User: The target is a bacterial CENP-V/GFA domain-containing protein.

Target sequence: MTLKGSCACGEVSYQITDPLKLVGNCHCSICRKTHGAAYVTWGIIAPGQFRWVTGEDAVVHRESSPGRTRCFCGKCGSPLASAHEGKVGEIVVGTLDDHPGSGPGEHIFVASKAPWHEITDNLPQHPEWPPGFTP

Starting binder sequence: GEEEEKEMREWYERGMAKAKTGYREAVERIRKEGGENEERELKEAREEFLLHVMFIINGAYYFFADRHQ

Structure prediction before any mutation:
Amino acid sequence: MTLKGSCACGEVSYQITDPLKLVGNCHCSICRKTHGAAYVTWGIIAPGQFRWVTGEDAVVHRESSPGRTRCFCGKCGSPLASAHEGKVGEIVVGTLDDHPGSGPGEHIFVASKAPWHEITDNLPQHPEWPPGFTP
Amino acid sequence: GEEEEKEMREWYERGMAKAKTGYREAVERIRKEGGENEERELKEAREEFLLHVMFIINGAYYFFADRHQ
Repeated sequence: MTLKGSCACGEVSYQITDPLKLVGNCHCSICRKTHGAAYVTWGIIAPGQFRWVTGEDAVVHRESSPGRTRCFCGKCGSPLASAHEGKVGEIVVGTLDDHPGSGPGEHIFVASKAPWHEITDNLPQHPEWPPGFTP
Repeated sequence: GEEEEKEMREWYERGMAKAKTGYREAVERIRKEGGENEERELKEAREEFLLHVMFIINGAYYFFADRHQ
């Protein structure tokens, strides 16, 4: 199964070889500012499932903290993915051109939710990360 | 095989170490500067750290889970 995605201007495209492992809505303040949105829907992939298809030279890799980079289109600014030690581990679901099969299953970092936004679905809400993600 | 799994364990260990060190250094810098936005900056540093760690843990988990299916 292959999922394809692209930036708003079409310069950059990517491909994922397997279904998304987990999909969620992140309400943290950095995600809200980075995406200019009430929250961001992200999808986790296993390492090695991601490749740039076109326009890789236009991708900007911004290090947001040591070892973590956020990837966006340098032409139009669309945030596309994030990498950890050089491996893309999650994508911005809103940039997919194919249906991922299922939508978000949870909200995380709801403690940082925008005060002007109301969550109206019945999905689980976690103040920070969900309890099932421990080392 | 074994080489790929060793590389993934090293990736995990390196990533976790960078996340922890980066967070500690960010907190030290923010508190030392003590600016008007200190509380917000500490909150954002914690959010970045927790997300960083969460995605590293999930990356390793799904890599090994896929290989043991």

Advisor: All structures and outcomes here are computed predictions, not measurements.

User: Would editing the binder's glutamate 44 to histidine and methionine 54 to phenylalanine disrupt binding?

Advisor: No, predicted binding looks undisturbed. His44 trades a salt bridge with target Lys33 for a hydrogen bond to Ser29. Phe54 stays against target Trp42 and Trp129, exchanging Ile108 for Ile44 and Pro130. Only improvements enter the parent sequence, so neither edit is kept.

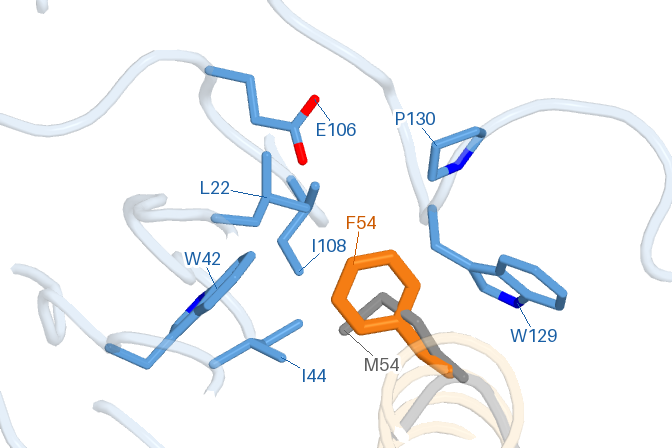
Methionine 54 to phenylalanine near target Trp42 and Trp129, with the old side chain gray, the new orange and target residues blue. Throughout, dashed lines are the polar contacts of just the one model drawn; a bond that most other predictions lack is treated as absent in the text.

User: Say what lysine 18 to glutamate with leucine 50 to asparagine does to the interaction.

Advisor: It loosens the predicted interaction. In the binder's first helix, a salt bridge to target Glu85 becomes a meeting of negative charges. In the second, polar Asn50 keeps target Phe109 but loses Trp129. Either could hurt.

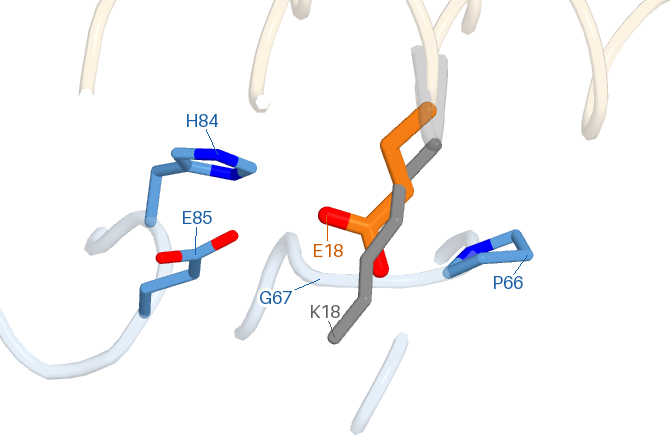
Lysine 18 to glutamate, beside target Pro66 and Glu85.

User: What do arginine 14 to lysine and glutamate 47 to leucine do to the strength of the complex?

Advisor: They are predicted to weaken it. Lys14 touches target Glu85 without arginine's salt bridge. Leu47 still rests against target Cys28 and Phe109, but cannot make glutamate's hydrogen bonds to Ser29 and Ser112.

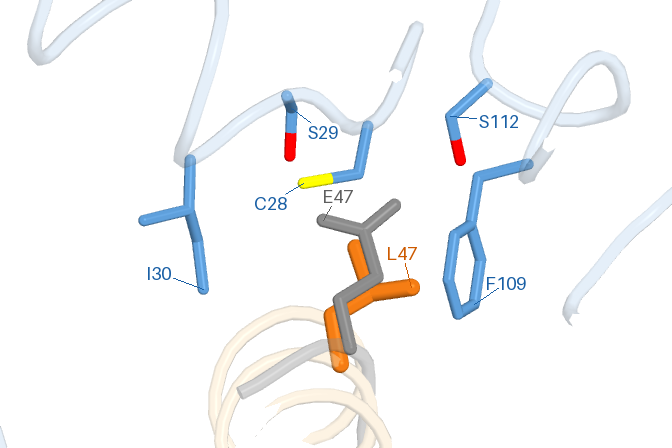
Glutamate 47 to leucine, among target Ser29, Phe109 and Ser112.

User: Is phenylalanine 55 to tryptophan with aspartate 66 to glutamine an upgrade?

Advisor: No, a predicted downgrade. Trp55 gains a hydrogen bond to target Glu90 but loses His84, perhaps because the larger ring fits awkwardly. Neutral Gln66 removes a repulsion with target Asp18, but also the salt bridge to Lys21.

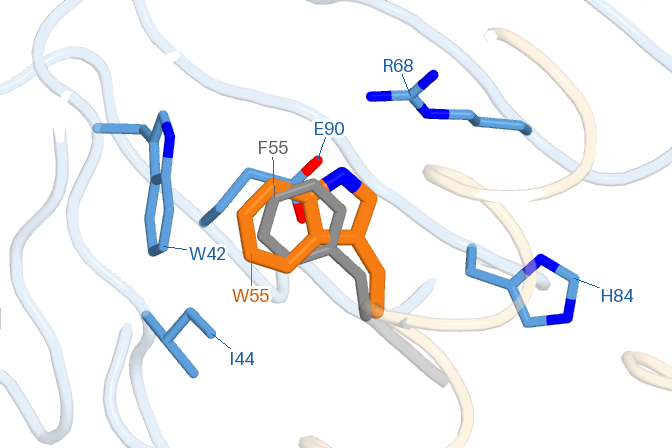
Phenylalanine 55 to tryptophan, near target Trp42, His84 and Glu90.

User: What happens to binding when the binder carries isoleucine 57 to valine and tyrosine 62 to asparagine?

Advisor: Binding is expected to deteriorate. Val57 picks up target Phe133, while Asn62 keeps target Lys21 and swaps Ile44 for Ala46. Losing the aromatic ring over hydrophobic Ile44 may be the cost.

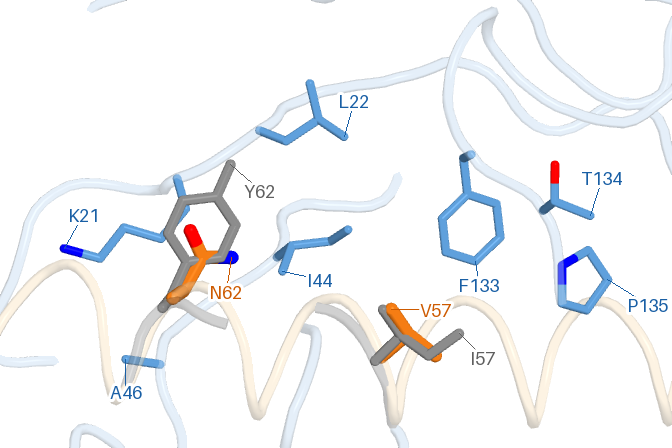
Tyrosine 62 to asparagine and isoleucine 57 to valine, with target Lys21, Ile44 and Phe133.

User: Do alanine 19 to proline and valine 53 to threonine compromise recognition of the target?

Advisor: Yes, predicted recognition is compromised. Neither position holds the target firmly before or after, so contacts don't explain it. Proline may disturb the binder's first helix, since it lacks a backbone hydrogen to donate.

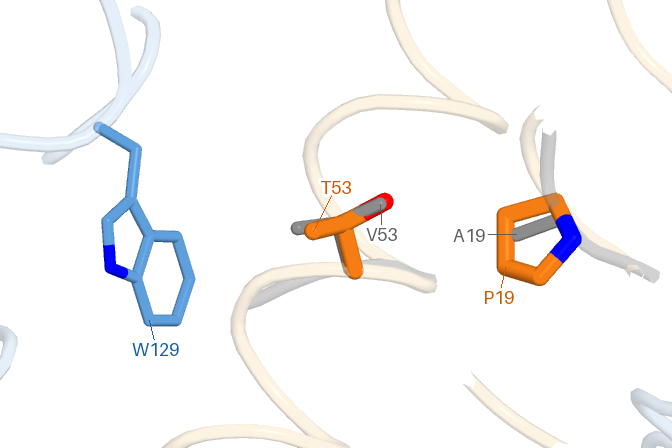
Valine 53 to threonine and alanine 19 to proline, with target Trp129.

User: Would arginine 40 to histidine and phenylalanine 63 to tyrosine disrupt binding?

Advisor: No, modelled binding is about level. His40 replaces a charge repulsion with a hydrogen bond to target Lys33, and either ring at 63 only grazes target Ala46 and Pro47. The parent sequence stays.

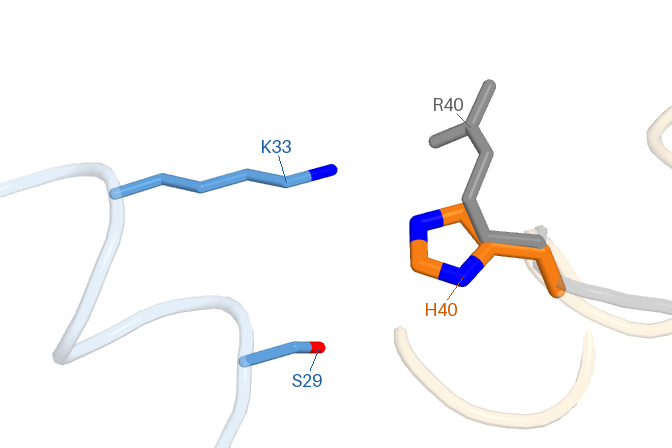
Arginine 40 to histidine, near target Ser29 and Lys33.

User: Say what glutamate 44 to glutamine with glutamate 47 to tyrosine does to the interaction.

Advisor: It loosens the predicted interaction greatly. No reliable bound arrangement emerges, so the new contacts are unknown. The glutamates engage target Lys33, Ser29 and Ser112 in the parent sequence, and losing both may unmoor this stretch of helix.

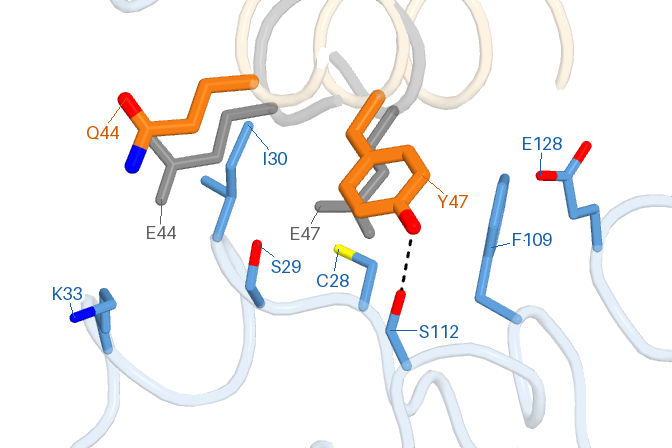
Glutamate 47 to tyrosine and glutamate 44 to glutamine, with target Ser29, Lys33 and Ser112.

User: What do glutamate 47 to threonine and leucine 50 to methionine do to the strength of the complex?

Advisor: Nothing notable is predicted, and neither is kept. Thr47 loses the hydrogen bonds to target Ser29 and Ser112 but touches Ile30. Met50 retains target Phe109 and Trp129 and adds Glu128. The new packing may offset the lost bonds.

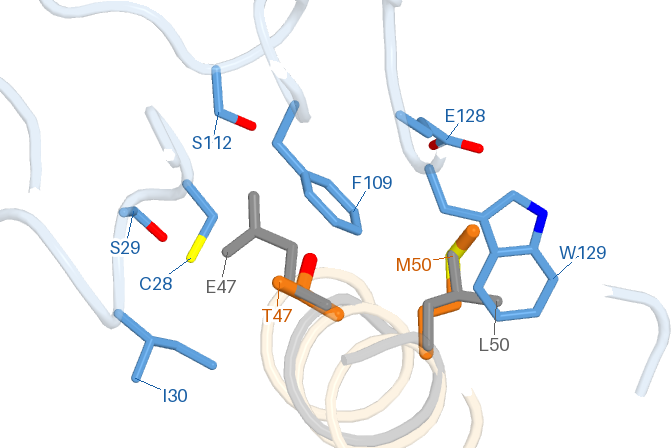
Glutamate 47 to threonine and leucine 50 to methionine, near target Ile30, Phe109 and Trp129.

User: Is arginine 14 to tyrosine with lysine 43 to threonine an upgrade?

Advisor: No, it computes as a downgrade. Tyr14 lies against target Glu85 but has no charge for a salt bridge. That seems the likelier cause, since Thr43 gives up only a glancing contact with target Ser112.

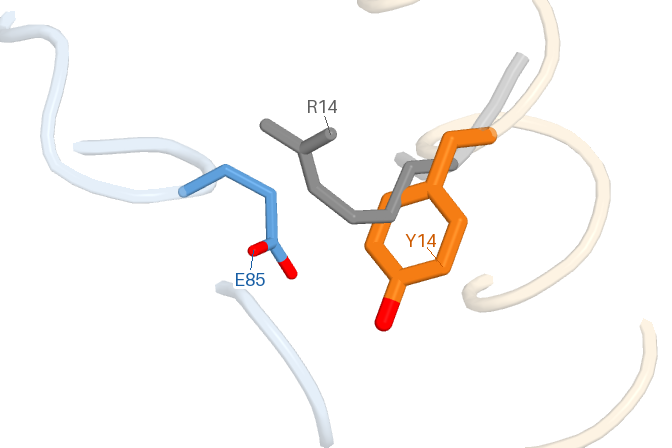
Arginine 14 to tyrosine, beside target Glu85.

User: What happens to binding with glutamate 47 to tyrosine and histidine 52 to aspartate?

Advisor: Predicted binding deteriorates. Tyr47 hydrogen bonds to target Ser112 but not Ser29. Asp52 gains a salt bridge to target Arg68 and a hydrogen bond to Ser65, while binder Glu48 loses its own bond to that serine. The neighbouring acids may compete.

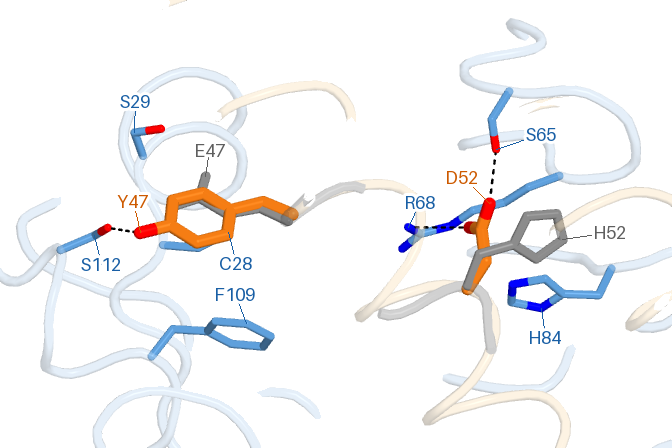
Glutamate 47 to tyrosine and histidine 52 to aspartate, with target Ser65, Arg68 and Ser112.

User: Do glutamate 48 to tyrosine and phenylalanine 55 to tyrosine compromise recognition?

Advisor: Yes, severely, in a prediction that cannot place the binder with confidence. Glu48 pairs with target Arg68 and Arg70 and hydrogen bonds to Ser64 and Ser65, a network a neutral ring is unlikely to sustain. Tyr55's extra hydroxyl may also crowd its site.

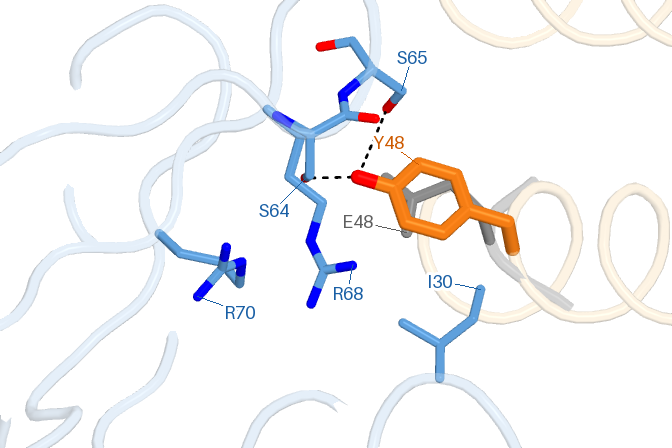
Glutamate 48 to tyrosine, among target Ser64, Ser65, Arg68 and Arg70.

User: Would phenylalanine 55 to glycine and tyrosine 62 to phenylalanine disrupt binding?

Advisor: No, they enhance predicted binding, and both enter the parent sequence. Gly55 gives up target Trp42 and Ile44 and only brushes His84 and Glu90. Phe62 keeps target Lys21 and Ile44 and adds Leu22 and Ala46, while binder Phe63 settles against target Pro47. Less bulk at 55 may let the helix seat better, or the less polar ring at 62 may suit its hydrophobic patch.

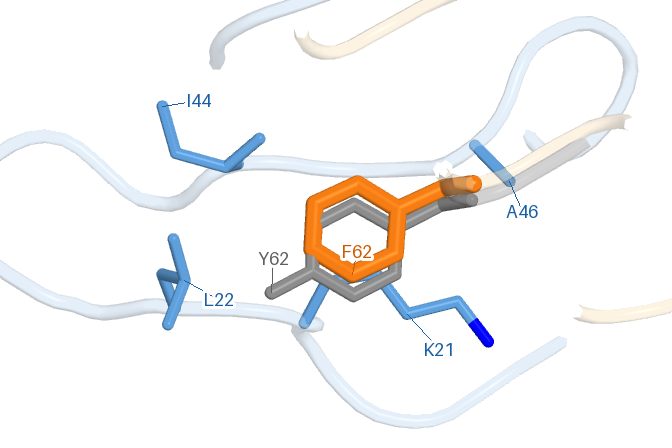
Tyrosine 62 to phenylalanine, with target Lys21, Leu22, Ile44 and Ala46.

User: Say what glycine 1 to serine with glycine 59 to valine does to the interaction.

Advisor: It tightens the modelled interaction, and both edits join the parent sequence. Where glycine scarcely reaches target Pro47, Val59 presses against it and Lys87, plausibly filling a gap. Position 1 has no lasting contact either way, though its effect isn't separated.

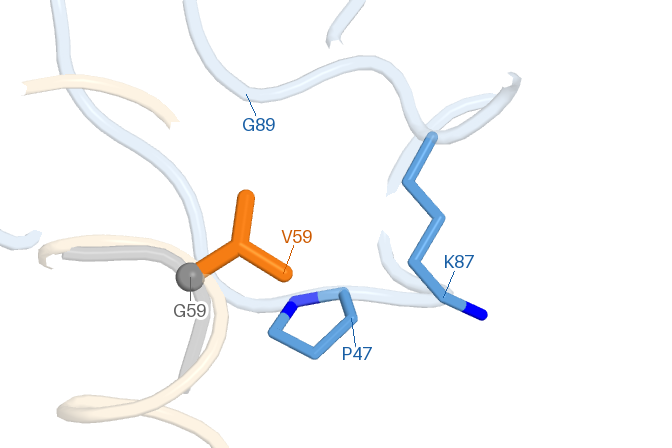
Glycine 59 to valine, near target Pro47 and Lys87.

User: What do tryptophan 11 to asparagine and histidine 52 to alanine do to the strength of the complex?

Advisor: They weaken it sharply in the prediction. Trp11 covers target His84, Glu85 and Lys87, which Asn11 hardly reaches. Ala52 keeps only target Arg68, losing hydrogen bonds to His84 and the Pro66 backbone. Stripping both rings from around target His84 probably removes an anchor.

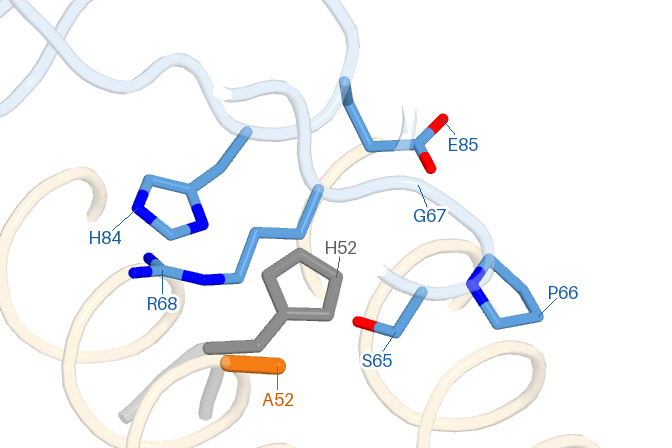
Histidine 52 to alanine, among target Pro66, Arg68 and His84.

User: Is isoleucine 57 to asparagine with phenylalanine 63 to methionine an upgrade?

Advisor: No, a large predicted downgrade. In this parent sequence, Ile57 sits against target Phe133 and Pro135. Asn57 instead hydrogen bonds to the backbone of target Thr134, possibly a poor trade for hydrophobic contact. Met63 keeps target Pro47 and adds Lys87, but may share the blame.

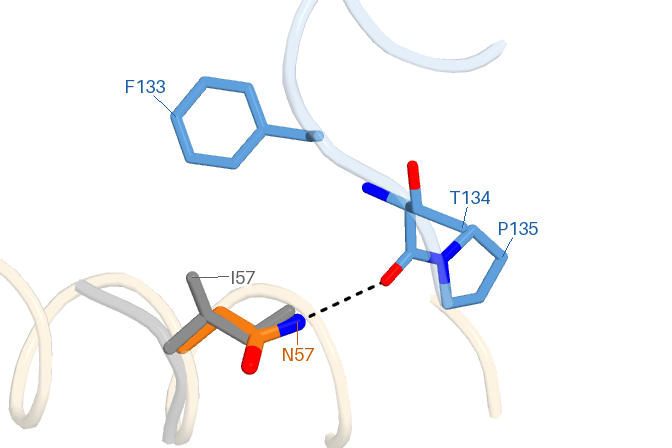
Isoleucine 57 to asparagine, beside target Phe133, Thr134 and Pro135.

User: What happens to binding with glutamate 47 to aspartate and phenylalanine 62 to aspartate?

Advisor: Binding is expected to deteriorate greatly. The shorter Asp47 still bonds to target Ser112, but loses Ser29 and Ile30 and sits near negatively charged Glu128. Asp62 gains a salt bridge with target Lys21 but abandons Leu22 and Ile44, which probably prefer a nonpolar partner.

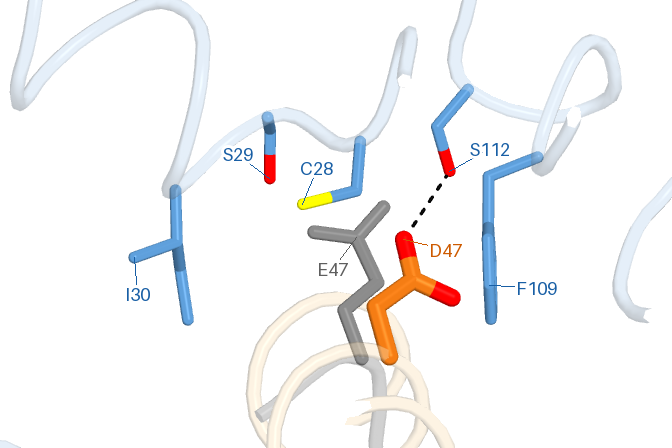
Glutamate 47 to aspartate, near target Ser29, Ile30 and Ser112.

User: Which design comes out best?

Advisor: The one carrying glycine 1 to serine, phenylalanine 55 to glycine, glycine 59 to valine and tyrosine 62 to phenylalanine. It is predicted to bind far better than the start, with a confidently modelled interface.

Its sequence: SEEEEKEMREWYERGMAKAKTGYREAVERIRKEGGENEERELKEAREEFLLHVMGIINVAYFFFADRHQ

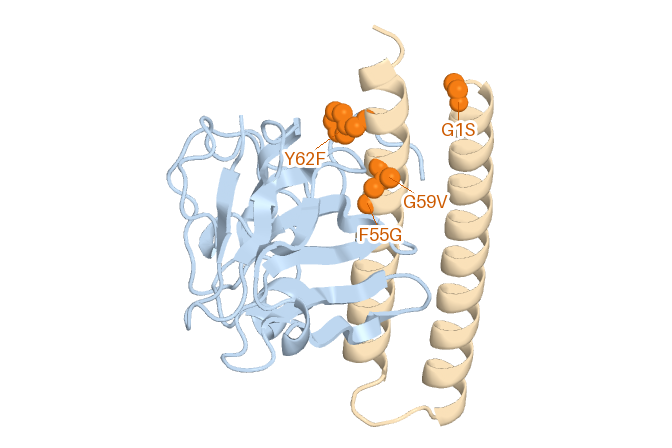
The final complex, with the target pale blue, the binder pale orange and side chains that differ from the start as orange spheres.

User: What does this target want from a binder?

Advisor: The predictions favor a second helix with polar anchors followed by a hydrophobic face, though paired edits leave individual roles inferred. Binder Glu48 meets target Arg68 and Arg70, while Glu47 hydrogen bonds around target Ser29; threonine is tolerated at 47 alongside Met50. Binder His52 and Trp11 flank target His84, and Arg14 and Lys18 supply positive charge near target Glu85.

Nonpolar side chains are favored at binder positions 50, 51, 54 and 57, facing target Phe109, Trp129 and Phe133. So are Gly55 together with Phe62, whose ring covers target Leu22 and Ile44, and Val59 against target Pro47. The predictions argue against rings larger than phenylalanine at 55, small polar residues at 11, 50, 57 or 62, an acid at 18, proline within the first helix, and losing the charge at 48.